The target is the beta subunit of DNA polymerase III from Alphaproteobacteria: MKLADVLATLKKAEPELRPHGVLHAGVFGSVARGENRHDSDIDIAVDLDDLTVLTIYDYAHVKNVVADLFDLPVDVVNRAALKPYLRDHVERELVYAF

The starting binder is an antibody Fv: VH: QVQLQESGAELVRPGASVKLSCKASGYTITDYYMNWVKQRPGQGLEWIGNIFALRGIINYNQKFKDKATLTVDKSSNTAYIQLSSPTSEDSAVYYCTRFNVIRSYWGQGTTLTVSA VL: DIQLTQSPALMSASPGEKVTMTCSASSSVDDIYWYQQKPRSSPKPWIYLTSNLASGVPARFSGSGSGTSYSLTISSMEAEDAATYYCQQYDPTLLTFGGGTKLELK

Computed backbone of the complex, before any changes:
């Protein structure tokens, strides 16, 4: 998938994602760099509302709902939970859909 | 694997409240909006409303606000639509459907007939 | 509230003909979905996000449009394409369907 297609899908899904506690969602990794292959994983970073996403089960639901938006494997990461070095790398590439 | 199984056909008298069901399998029903759609014989599709049970959000088409009541039972993974004071205008096929951005899943439809 | 107007309400086409039907929105929308429905069956997803074919939809189908004007096109009519087609605007707070275009085999 191209970056623009991933962003459009995420943006359209915002009303379904926000009730799960997703405040923002963006694309990073090979798709964001334009370097992805036809079968590349889609890397998505989310910003979560701590008042909504309280448990590991809440987070699992977020991952499942985001992954269900695509027919390719999706890696969902909580941006705030990344170690500083990894977060810096992600933030350099990150393109927010919303 | 996502499947929506609706209740069987109903024949009711005018005024007798009726409750139709939609059992979801292959996902947790509270994670998505569940929509209800009406189709009268030979007519188009009419959106009745939806429910997002995780947050208690319910949206109704204004036309159906006083006719339909949408609920979900989390323990049975089942959505319901209750129709108050049915008339012949309520005779239709009722579909439950779940959307996301790239897919939709539809139940097989429940035929409701409101007899004279 | 968004209203969707489909035109024509009824049309026919011979095998091999190009078919185009339209969906007009009362105000600008970002995208339109299309469904195919045959008698005694539930609607089938056909086109999502204006131009993407749902799984199993033949390549002779295409969707296009923007703003208030959208269309579904069949490049070459087949007998199996006879059905009613509905357009839909997706907003979780208000879903809207068009009135449908019934396509018959001539």
């Amino acid at each position: 998938m191209k970056l623009a297609d991933v962003l459009a899908t995420l943006k359209k899904a915002e009303p379904e994602l926000r009730p799960h506690g997703v405040l923002h969602a963006g694309v990073f990794g090979s798709v964001a760099r334009g370097e992805n292959r036809h079968d590349s994983d889609i890397d998505i970073a989310v910003d979560l509302d701590d008042l909504t996403v309280l448990t590991i089960y809440d987070y699992a639901h977020v991952k499942n709902v985001v992954a269900d938006l695509f027919d390719l494997p999706v890696d969902v990461v909580n941006r705030a939970a990344l170690k500083p070095y990894l977060r810096d790398h992600v933030e350099r590439e990150l393109v927010y859909a919303f | 694997q996502v499947q929506l199984q609706e209740s069987g056909a109903e024949l009711v008298r005018p005024g007798a409240s009726v409750k139709l069901s939609c059992k979801a399998s292959g996902y947790t029903i509270t994670d998505y909006y569940m929509n209800w759609v009406k189709q009268r014989p030979g007519q188009g599709l009419e959106w009745i409303g939806n429910i997002f049970a995780l947050r208690g959000i319910i949206n109704y088409n204004q036309k159906f606000k006083d006719k339909a009541t949408l609920t979900v039972d989390k323990s049975s993974n089942t959505a319901y639509i209750q129709l108050s004071s049915p008339t012949s205008e309520d005779s239709a096929v009722y579909y439950c459907t779940r959307f996301n951005v790239i897919r939709s899943y539809w139940g097989q439809g429940t035929t409701l007939t409101v007899s004279a | 509230d968004i209203q969707l107007t489909q035109s024509p309400a009824l049309m026919s086409a011979s095998p091999g003909e190009k078919v185009t039907m339209t969906c007009s929105a009362s105000s600008s929308v970002d995208d339109i979905y299309w469904y195919q429905q045959k008698p005694r069956s539930s609607p089938k997803p056909w086109i999502y996000l204006t131009s993407n074919l749902a799984s199993g939809v033949p390549a002779r189908f295409s969707g296009s449009g923007s703003g208030t004007s959208y269309s579904l096109t069949i490049s070459s009519m087949e007998a199996e394409d006879a059905a009613t087609y509905y357009c839909q605007q997706y907003d979780p707070t208000l879903l809207t369907f068009g009135g449908g275009t019934k396509l018959e085999l001539k």

The site is largely helical. One stretch presents Asp5, Ala8, Thr9, Lys12, Pro15, Glu16, Pro19 and His20, and another presents His61, Val65, Asp68 and Leu69. Met1, Phe70 and Asp71 lie in loops. Antibody residues carry the prefix H: or L: for the heavy or light chain and are numbered sequentially along each chain, while residues without a prefix belong to the target.

All structures and changes in binding described here are computed, and none has been checked by experiment. Each mutant is compared with the parent, the best design up to that point, which is initially the starting Fv.

The first mutant combines H:p.Ile102Met and H:p.Arg103Met in CDR-H3, and computed binding goes down sharply. In the parent, H:Ile102 rests against Leu69 and Phe70, while H:Arg103 forms salt bridges with Asp68 and Asp71. Methionine cannot pair with these carboxylates, a plausible cost, but the mutant yields no reliable model of the complex in which to check this.

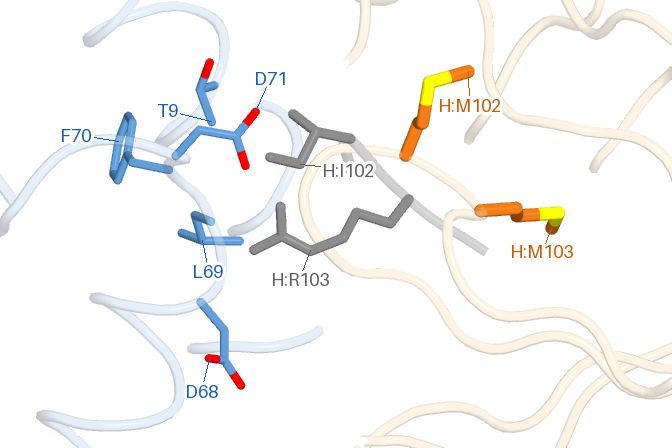
H:p.Ile102Met and H:p.Arg103Met near Asp68, Leu69, Phe70 and Asp71, with old side chains in gray, new ones in orange and target residues in blue. In every panel, a dashed line is a polar contact in that particular model; only those that persist from model to model count as bonds in the text.

In CDR-H2, H:p.Leu54Thr with H:p.Ile57Leu is predicted to weaken binding. Leucine at H:57 lies against Pro19 as isoleucine does, but the shorter, more polar threonine gives up the contact of H:Leu54 with His20. Farther away, L:Asp31 loses its salt bridge to Lys12. Either loss could contribute.

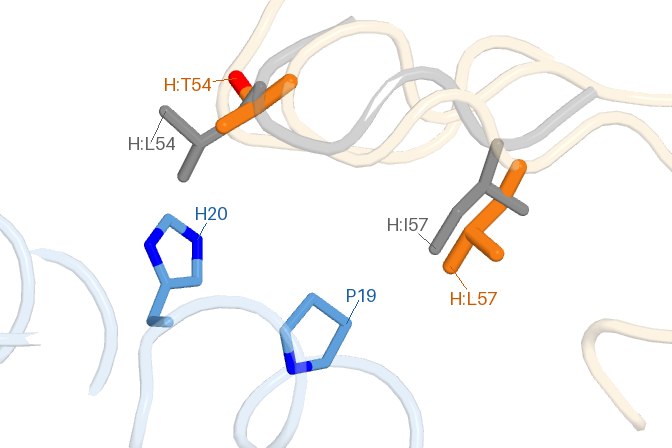
H:p.Leu54Thr and H:p.Ile57Leu beside Pro19 and His20.

The pairing of H:p.Tyr33Phe in CDR-H1 with H:p.Arg55Gly in CDR-H2 is predicted to be advantageous. Where tyrosine meets only Glu16, phenylalanine also covers Pro15, and its backbone hydrogen-bonds to Glu16. Glycine surrenders the arginine's hydrogen bond to the Pro19 backbone and only grazes that residue. H:Tyr32 and H:Phe52 gain contact with Glu16, although some contacts elsewhere lapse, including the hydrogen bond from H:Asn100 to the Asp68 side chain. A closer fit around Pro15 and Glu16 may outweigh these losses. Both substitutions are carried into the new parent.

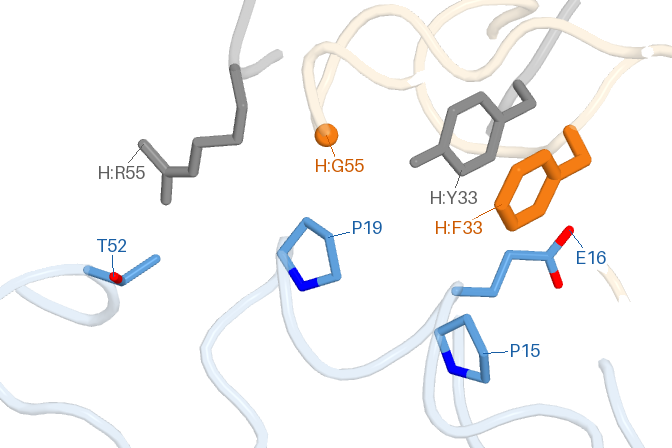
H:p.Tyr33Phe and H:p.Arg55Gly with Pro15, Glu16 and Pro19.

Combining H:p.Ile102Leu with L:p.Asp31Ile in CDR-L1 lowers computed binding steeply. In this parent, H:Ile102 touches Met1 and Phe70, and L:Asp31 lies against Lys12. One substitution moves a side-chain branch, and the other removes a negative charge beside a lysine. With no dependable placement of the mutant, the cause stays open.

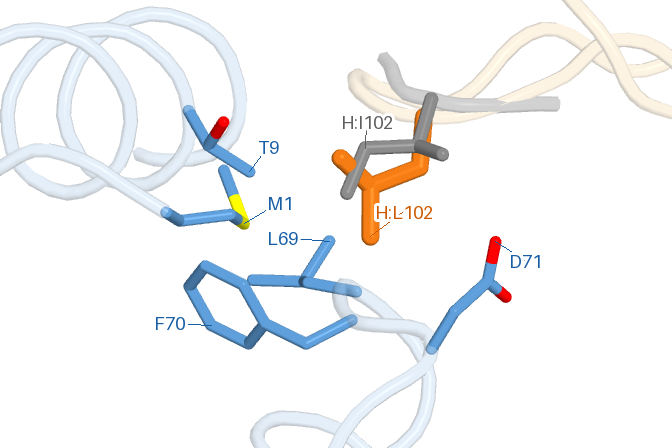
H:p.Ile102Leu laid onto the parent's pose, near Met1, Thr9, Leu69 and Phe70.

H:p.Phe52Tyr together with H:p.Val101Glu is predicted to be highly damaging. The tyrosine keeps the ring's contacts with Glu16 and Pro19 and adds hydrogen bonds to His20 and the Glu16 backbone. The glutamate sits against Thr9 and Lys12, as valine does, and bonds to the Ala13 backbone. Meanwhile, the light chain loses its contacts with Ala8 and Pro15. The new bonds may not repay the cost of stripping water from a carboxylate placed where valine sat.

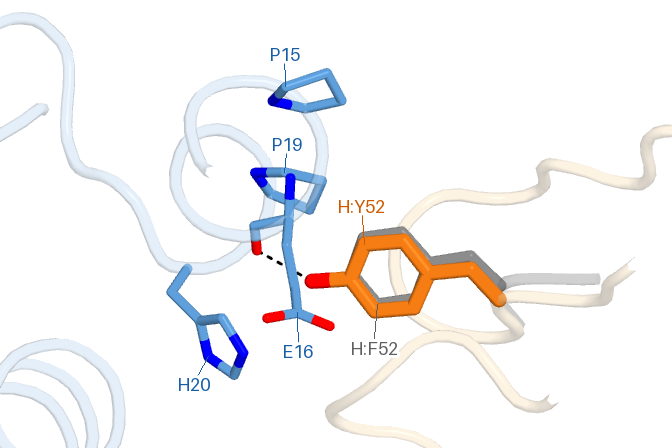
H:p.Phe52Tyr among Pro15, Glu16, Pro19 and His20.

With H:p.Phe33Val and H:p.Leu54Ile, computed binding goes down. Valine preserves the contacts with Glu16, including the backbone hydrogen bond, but does not reach Pro15. Isoleucine stays on His20 but leaves Pro19, which leucine covers in this parent. Each substitution thus uncovers a proline ring, and the lost nonpolar contact is a likely reason.

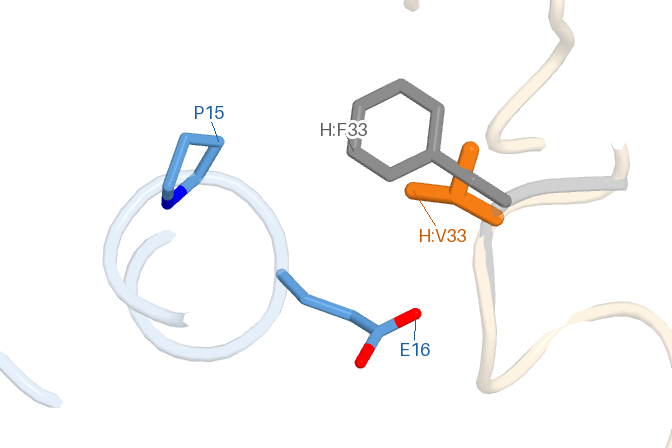
H:p.Phe33Val beside Pro15 and Glu16.

The mutant carrying H:p.Asp31Gln in CDR-H1 and H:p.Gly55Trp is predicted to bind far more weakly. Glutamine keeps the aspartate's hydrogen bonds to His20 and His61, and tryptophan adds packing and a backbone hydrogen bond at Pro19. H:Leu54 slips off His20, but the contacts hardly explain so large a decline. The lost charge or the added bulk may matter.

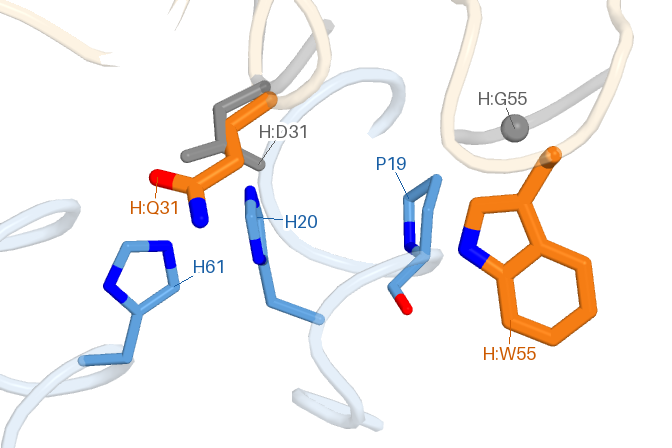
H:p.Asp31Gln and H:p.Gly55Trp with Pro19, His20 and His61.

Back in CDR-H3, H:p.Arg98Ile and H:p.Val101Leu are predicted to weaken binding severely. The first removes a salt bridge to Asp68, and the second enlarges the side chain facing Thr9 and Lys12. Leaving the aspartate with less positive charge around it is a reasonable suspect, although the modelled complex is too uncertain to separate the effects.

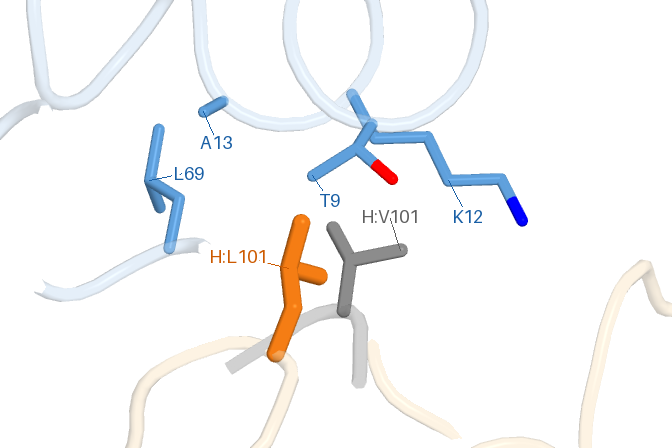
H:p.Val101Leu near Thr9, Lys12, Ala13 and Leu69.

Joining H:p.Phe33Arg to H:p.Phe52Ile brings a large fall in computed binding. Arginine forms no salt bridge with the nearby Glu16, and trades the phenylalanine's contacts for a hydrogen bond to the Pro15 backbone. Isoleucine leaves Glu16 and scarcely reaches Pro19, and H:Tyr32 also comes away from Glu16. This face of the helix appears to prefer broad aromatic cover.

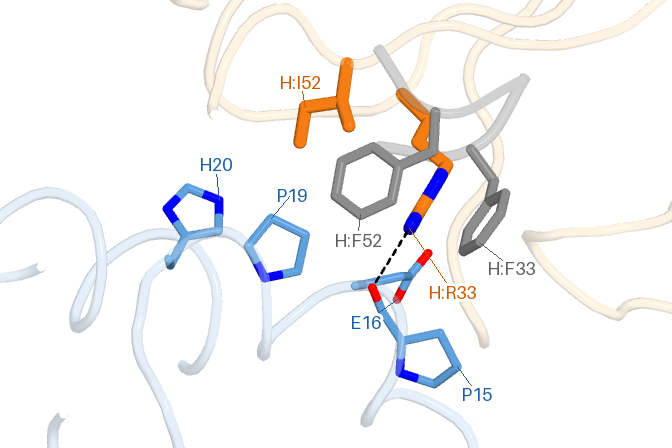
H:p.Phe33Arg and H:p.Phe52Ile facing Pro15, Glu16, Pro19 and His20.

H:p.Phe52Tyr returns, now with L:p.Asp31Tyr, and the pair is predicted to be tolerated, with binding about unchanged. H:Tyr52 again adds hydrogen bonds to His20 and the Glu16 backbone. L:Tyr31 lies across Ala8 as well as Lys12, and the neighboring L:Asp30 takes up a salt bridge with that lysine. The result points to H:p.Val101Glu as the likelier liability in the earlier H:Tyr52 mutant. Neither tyrosine is carried forward.

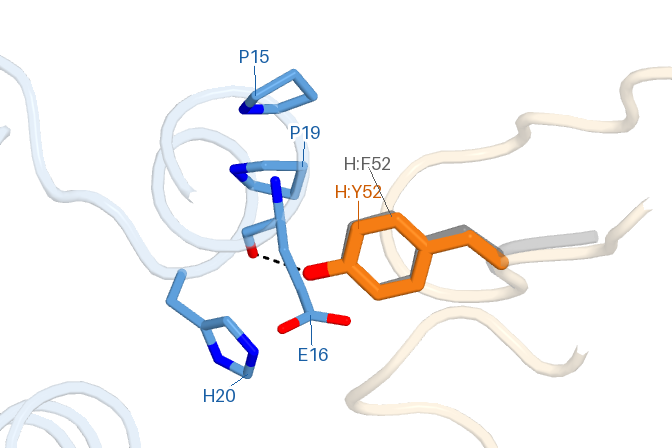
H:p.Phe52Tyr with Glu16, Pro19 and His20.

Computed binding drops heavily when H:p.Asp31His accompanies L:p.Pro92Leu in CDR-L3. Histidine retains the contacts with His20 but lacks the aspartate's hydrogen bond to His61. Leucine touches Pro15, as proline does. Both replacements of H:Asp31 remove a carboxylate from beside target histidines, so that charge may be useful, though neither is tested alone.

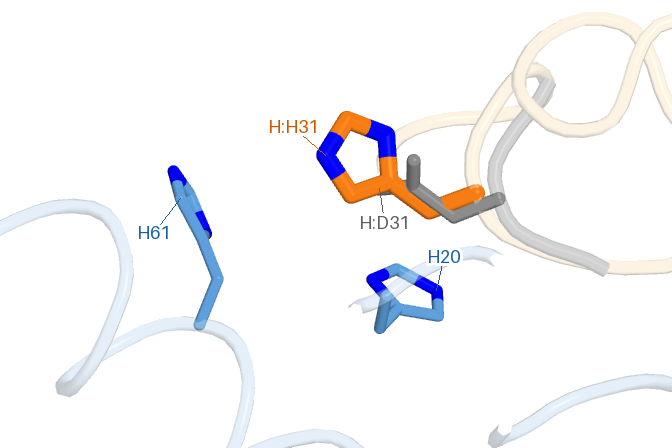
H:p.Asp31His beside His20 and His61.

The adjacent CDR-L3 substitutions L:p.Pro92Ser and L:p.Thr93Pro are predicted to strengthen binding. Serine keeps the contact with Pro15 and adds both packing against Lys12 and a hydrogen bond to its backbone. The new proline meets Pro15 from a position where threonine has no consistent contact. In the heavy chain, H:Asn100 gains Leu69 and H:Ile102 gains Thr9. Shifting the proline along by one residue probably shapes the loop to the helix while making room for a hydrogen-bond donor. This mutant becomes the parent.

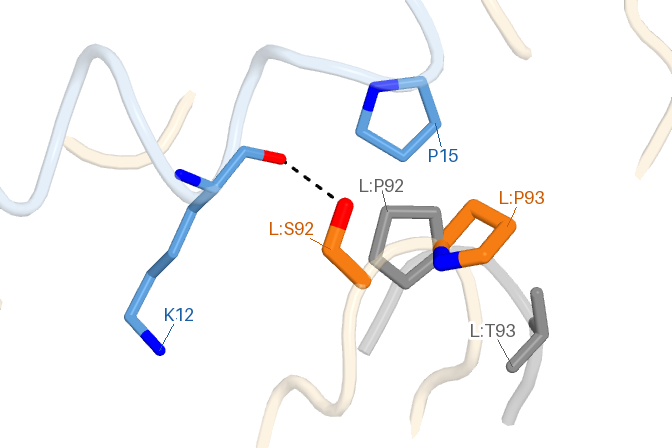
L:p.Pro92Ser and L:p.Thr93Pro against Lys12 and Pro15.

H:p.Arg103Ser, paired with L:p.Asn52Asp in CDR-L2, is predicted to be very damaging. The parent's arginine bridges Asp68 and Asp71 and bonds to the backbones of Asp68 and Phe70, while L:Asn52 hydrogen-bonds to Asp5. No trustworthy complex emerges, but both changes look electrostatically unfavorable: one withdraws a positive charge from an acidic patch, and the other sets aspartate against aspartate.

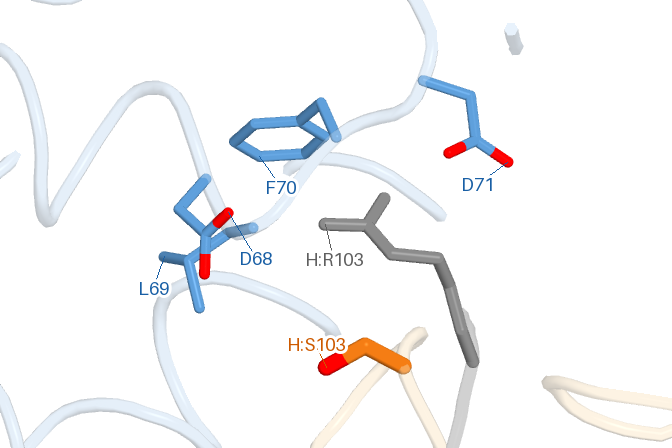
H:p.Arg103Ser laid onto the parent's pose, near Asp68, Phe70 and Asp71.

Introducing H:p.Asn100Trp and H:p.Val101Phe reduces computed binding. Asparagine's hydrogen bond to the Asp68 backbone gives way to one with the Val65 backbone, and the tryptophan spreads over Ala13, Glu16, Val65, Asp68 and Leu69. Phenylalanine leaves Thr9 for Ala13 and Leu69 while staying on Lys12. However, H:Tyr32 loses Glu16, and H:Phe33 loses Pro15 and its hydrogen bond to Glu16. The large rings seem to gain their contacts at the expense of CDR-H1.

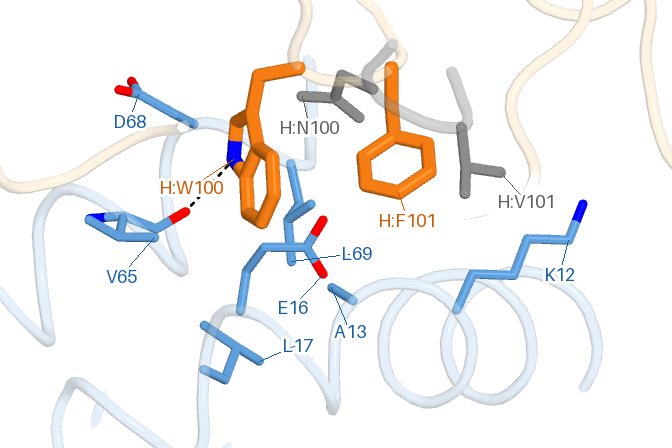
H:p.Asn100Trp and H:p.Val101Phe among Lys12, Ala13, Glu16, Val65, Asp68 and Leu69.

For H:p.Tyr32Arg with L:p.Tyr90His, the prediction is much weaker binding. Arginine replaces the tyrosine's packing on Glu16 and Val65 with contacts that include salt bridges to Glu16 and Asp68. Histidine, though, makes only a glancing contact with Lys12, which L:Tyr90 holds through packing and a backbone hydrogen bond. L:Ser92 also lets go of Lys12 and Pro15. The new ion pairs apparently cannot make up for the loosening of CDR-L3.

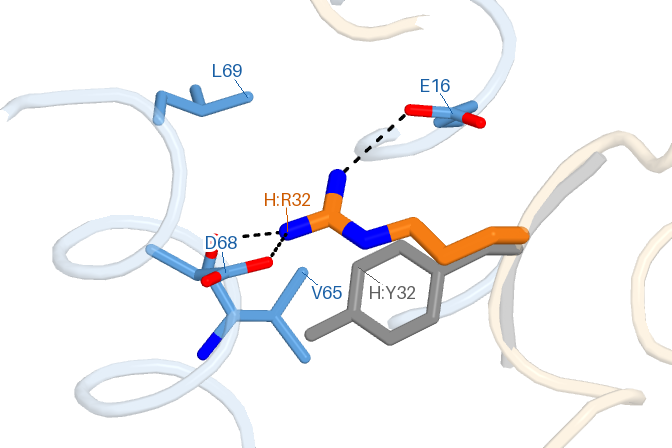
H:p.Tyr32Arg with Glu16, Val65 and Asp68.

Exchanging residue types through H:p.Arg103Tyr and L:p.Tyr33Arg sends computed binding far down. H:Tyr103 still bonds to the Asp68 backbone, but the salt bridges and the bond to Phe70 are gone. In CDR-L1, L:Tyr33 lies along Lys12, whereas the arginine finds no stable partner, perhaps because the like charges repel. Both positions seem less well matched to the charges opposite them.

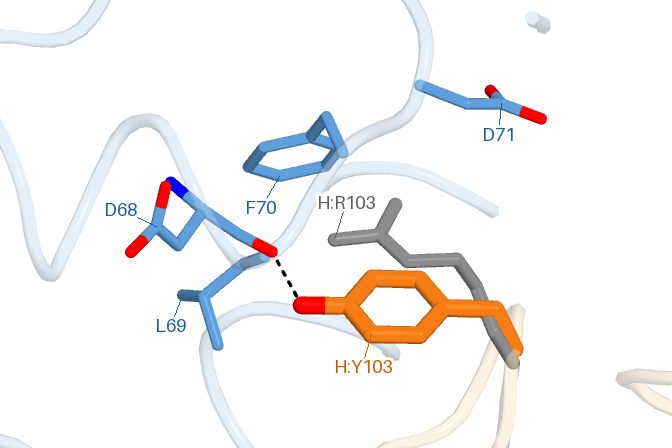
H:p.Arg103Tyr near Asp68, Phe70 and Asp71.

H:p.Ile102Val plus H:p.Arg103Trp is predicted to weaken binding greatly. Valine shortens a side chain that reaches Met1, Thr9 and Phe70, and tryptophan offers no charge to Asp68 or Asp71. The mutant cannot be placed with confidence. Every replacement of H:Arg103 accompanies a large predicted loss, which suggests that its charge matters, although each comes with a second substitution.

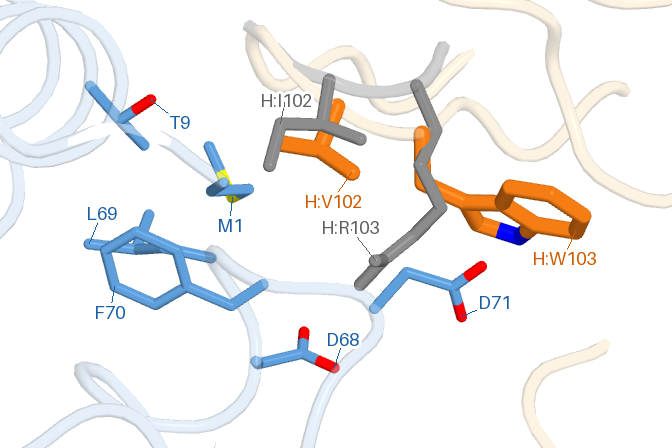
H:p.Ile102Val and H:p.Arg103Trp with Met1, Thr9, Asp68, Phe70 and Asp71.

With H:p.Tyr32Asn and H:p.Asn100Met, computed binding falls a long way. Asparagine at H:32 hydrogen-bonds to Glu16 but loses the ring's packing on Glu16 and Val65. Methionine touches Asp68 and Leu69 without the original hydrogen bond to the Asp68 backbone. The H:Phe33 bond to Glu16 and the H:Arg103 salt bridge to Asp68 also disappear, suggesting that these positions help to seat their neighbors.

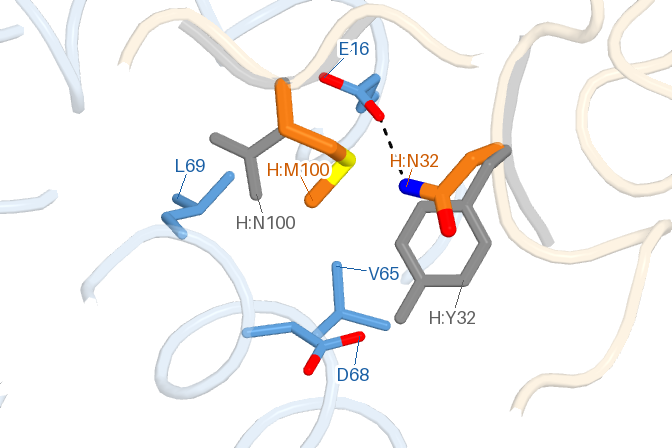
H:p.Tyr32Asn and H:p.Asn100Met near Glu16, Val65, Asp68 and Leu69.

The best design overall carries H:p.Tyr33Phe, H:p.Arg55Gly, L:p.Pro92Ser and L:p.Thr93Pro. Its interface is modelled with confidence, and its predicted binding is far stronger than that of the starting Fv.

Its sequence is: VH: QVQLQESGAELVRPGASVKLSCKASGYTITDYFMNWVKQRPGQGLEWIGNIFALGGIINYNQKFKDKATLTVDKSSNTAYIQLSSPTSEDSAVYYCTRFNVIRSYWGQGTTLTVSA VL: DIQLTQSPALMSASPGEKVTMTCSASSSVDDIYWYQQKPRSSPKPWIYLTSNLASGVPARFSGSGSGTSYSLTISSMEAEDAATYYCQQYDSPLLTFGGGTKLELK

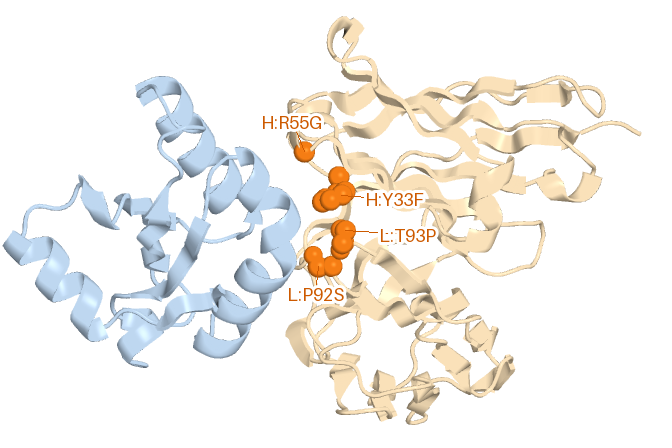
The final complex, with the target in pale blue, the binder in pale orange and the side chains that differ from the start as orange spheres.

Because the substitutions come in pairs, the preferences of single positions remain inferences. The predictions favor positive charge facing Asp68 and Asp71, supplied by H:Arg98 and H:Arg103, with H:Asn100 bonding to the nearby backbone. Along Pro15, Glu16, Pro19 and His20 they favor aromatic and nonpolar cover: tyrosine at H:32, phenylalanine at H:33, phenylalanine or tyrosine at H:52 and leucine at H:54, with glycine sufficing at H:55. H:Asp31 suits His20 and His61, and the branched H:Val101 and H:Ile102 suit the surface formed by Met1, Thr9, Lys12 and Phe70. Around Lys12 and Pro15, they favor tyrosines at L:33 and L:90, a nearby aspartate, and serine followed by proline at L:92 and L:93.

The predictions disfavor removing the CDR-H3 arginines, putting charge or bulk at H:101, setting like charges opposite Asp5 or Lys12, and trading the aromatic rings for smaller or charged side chains. Added contacts are not expected to help when they displace those of a neighboring loop.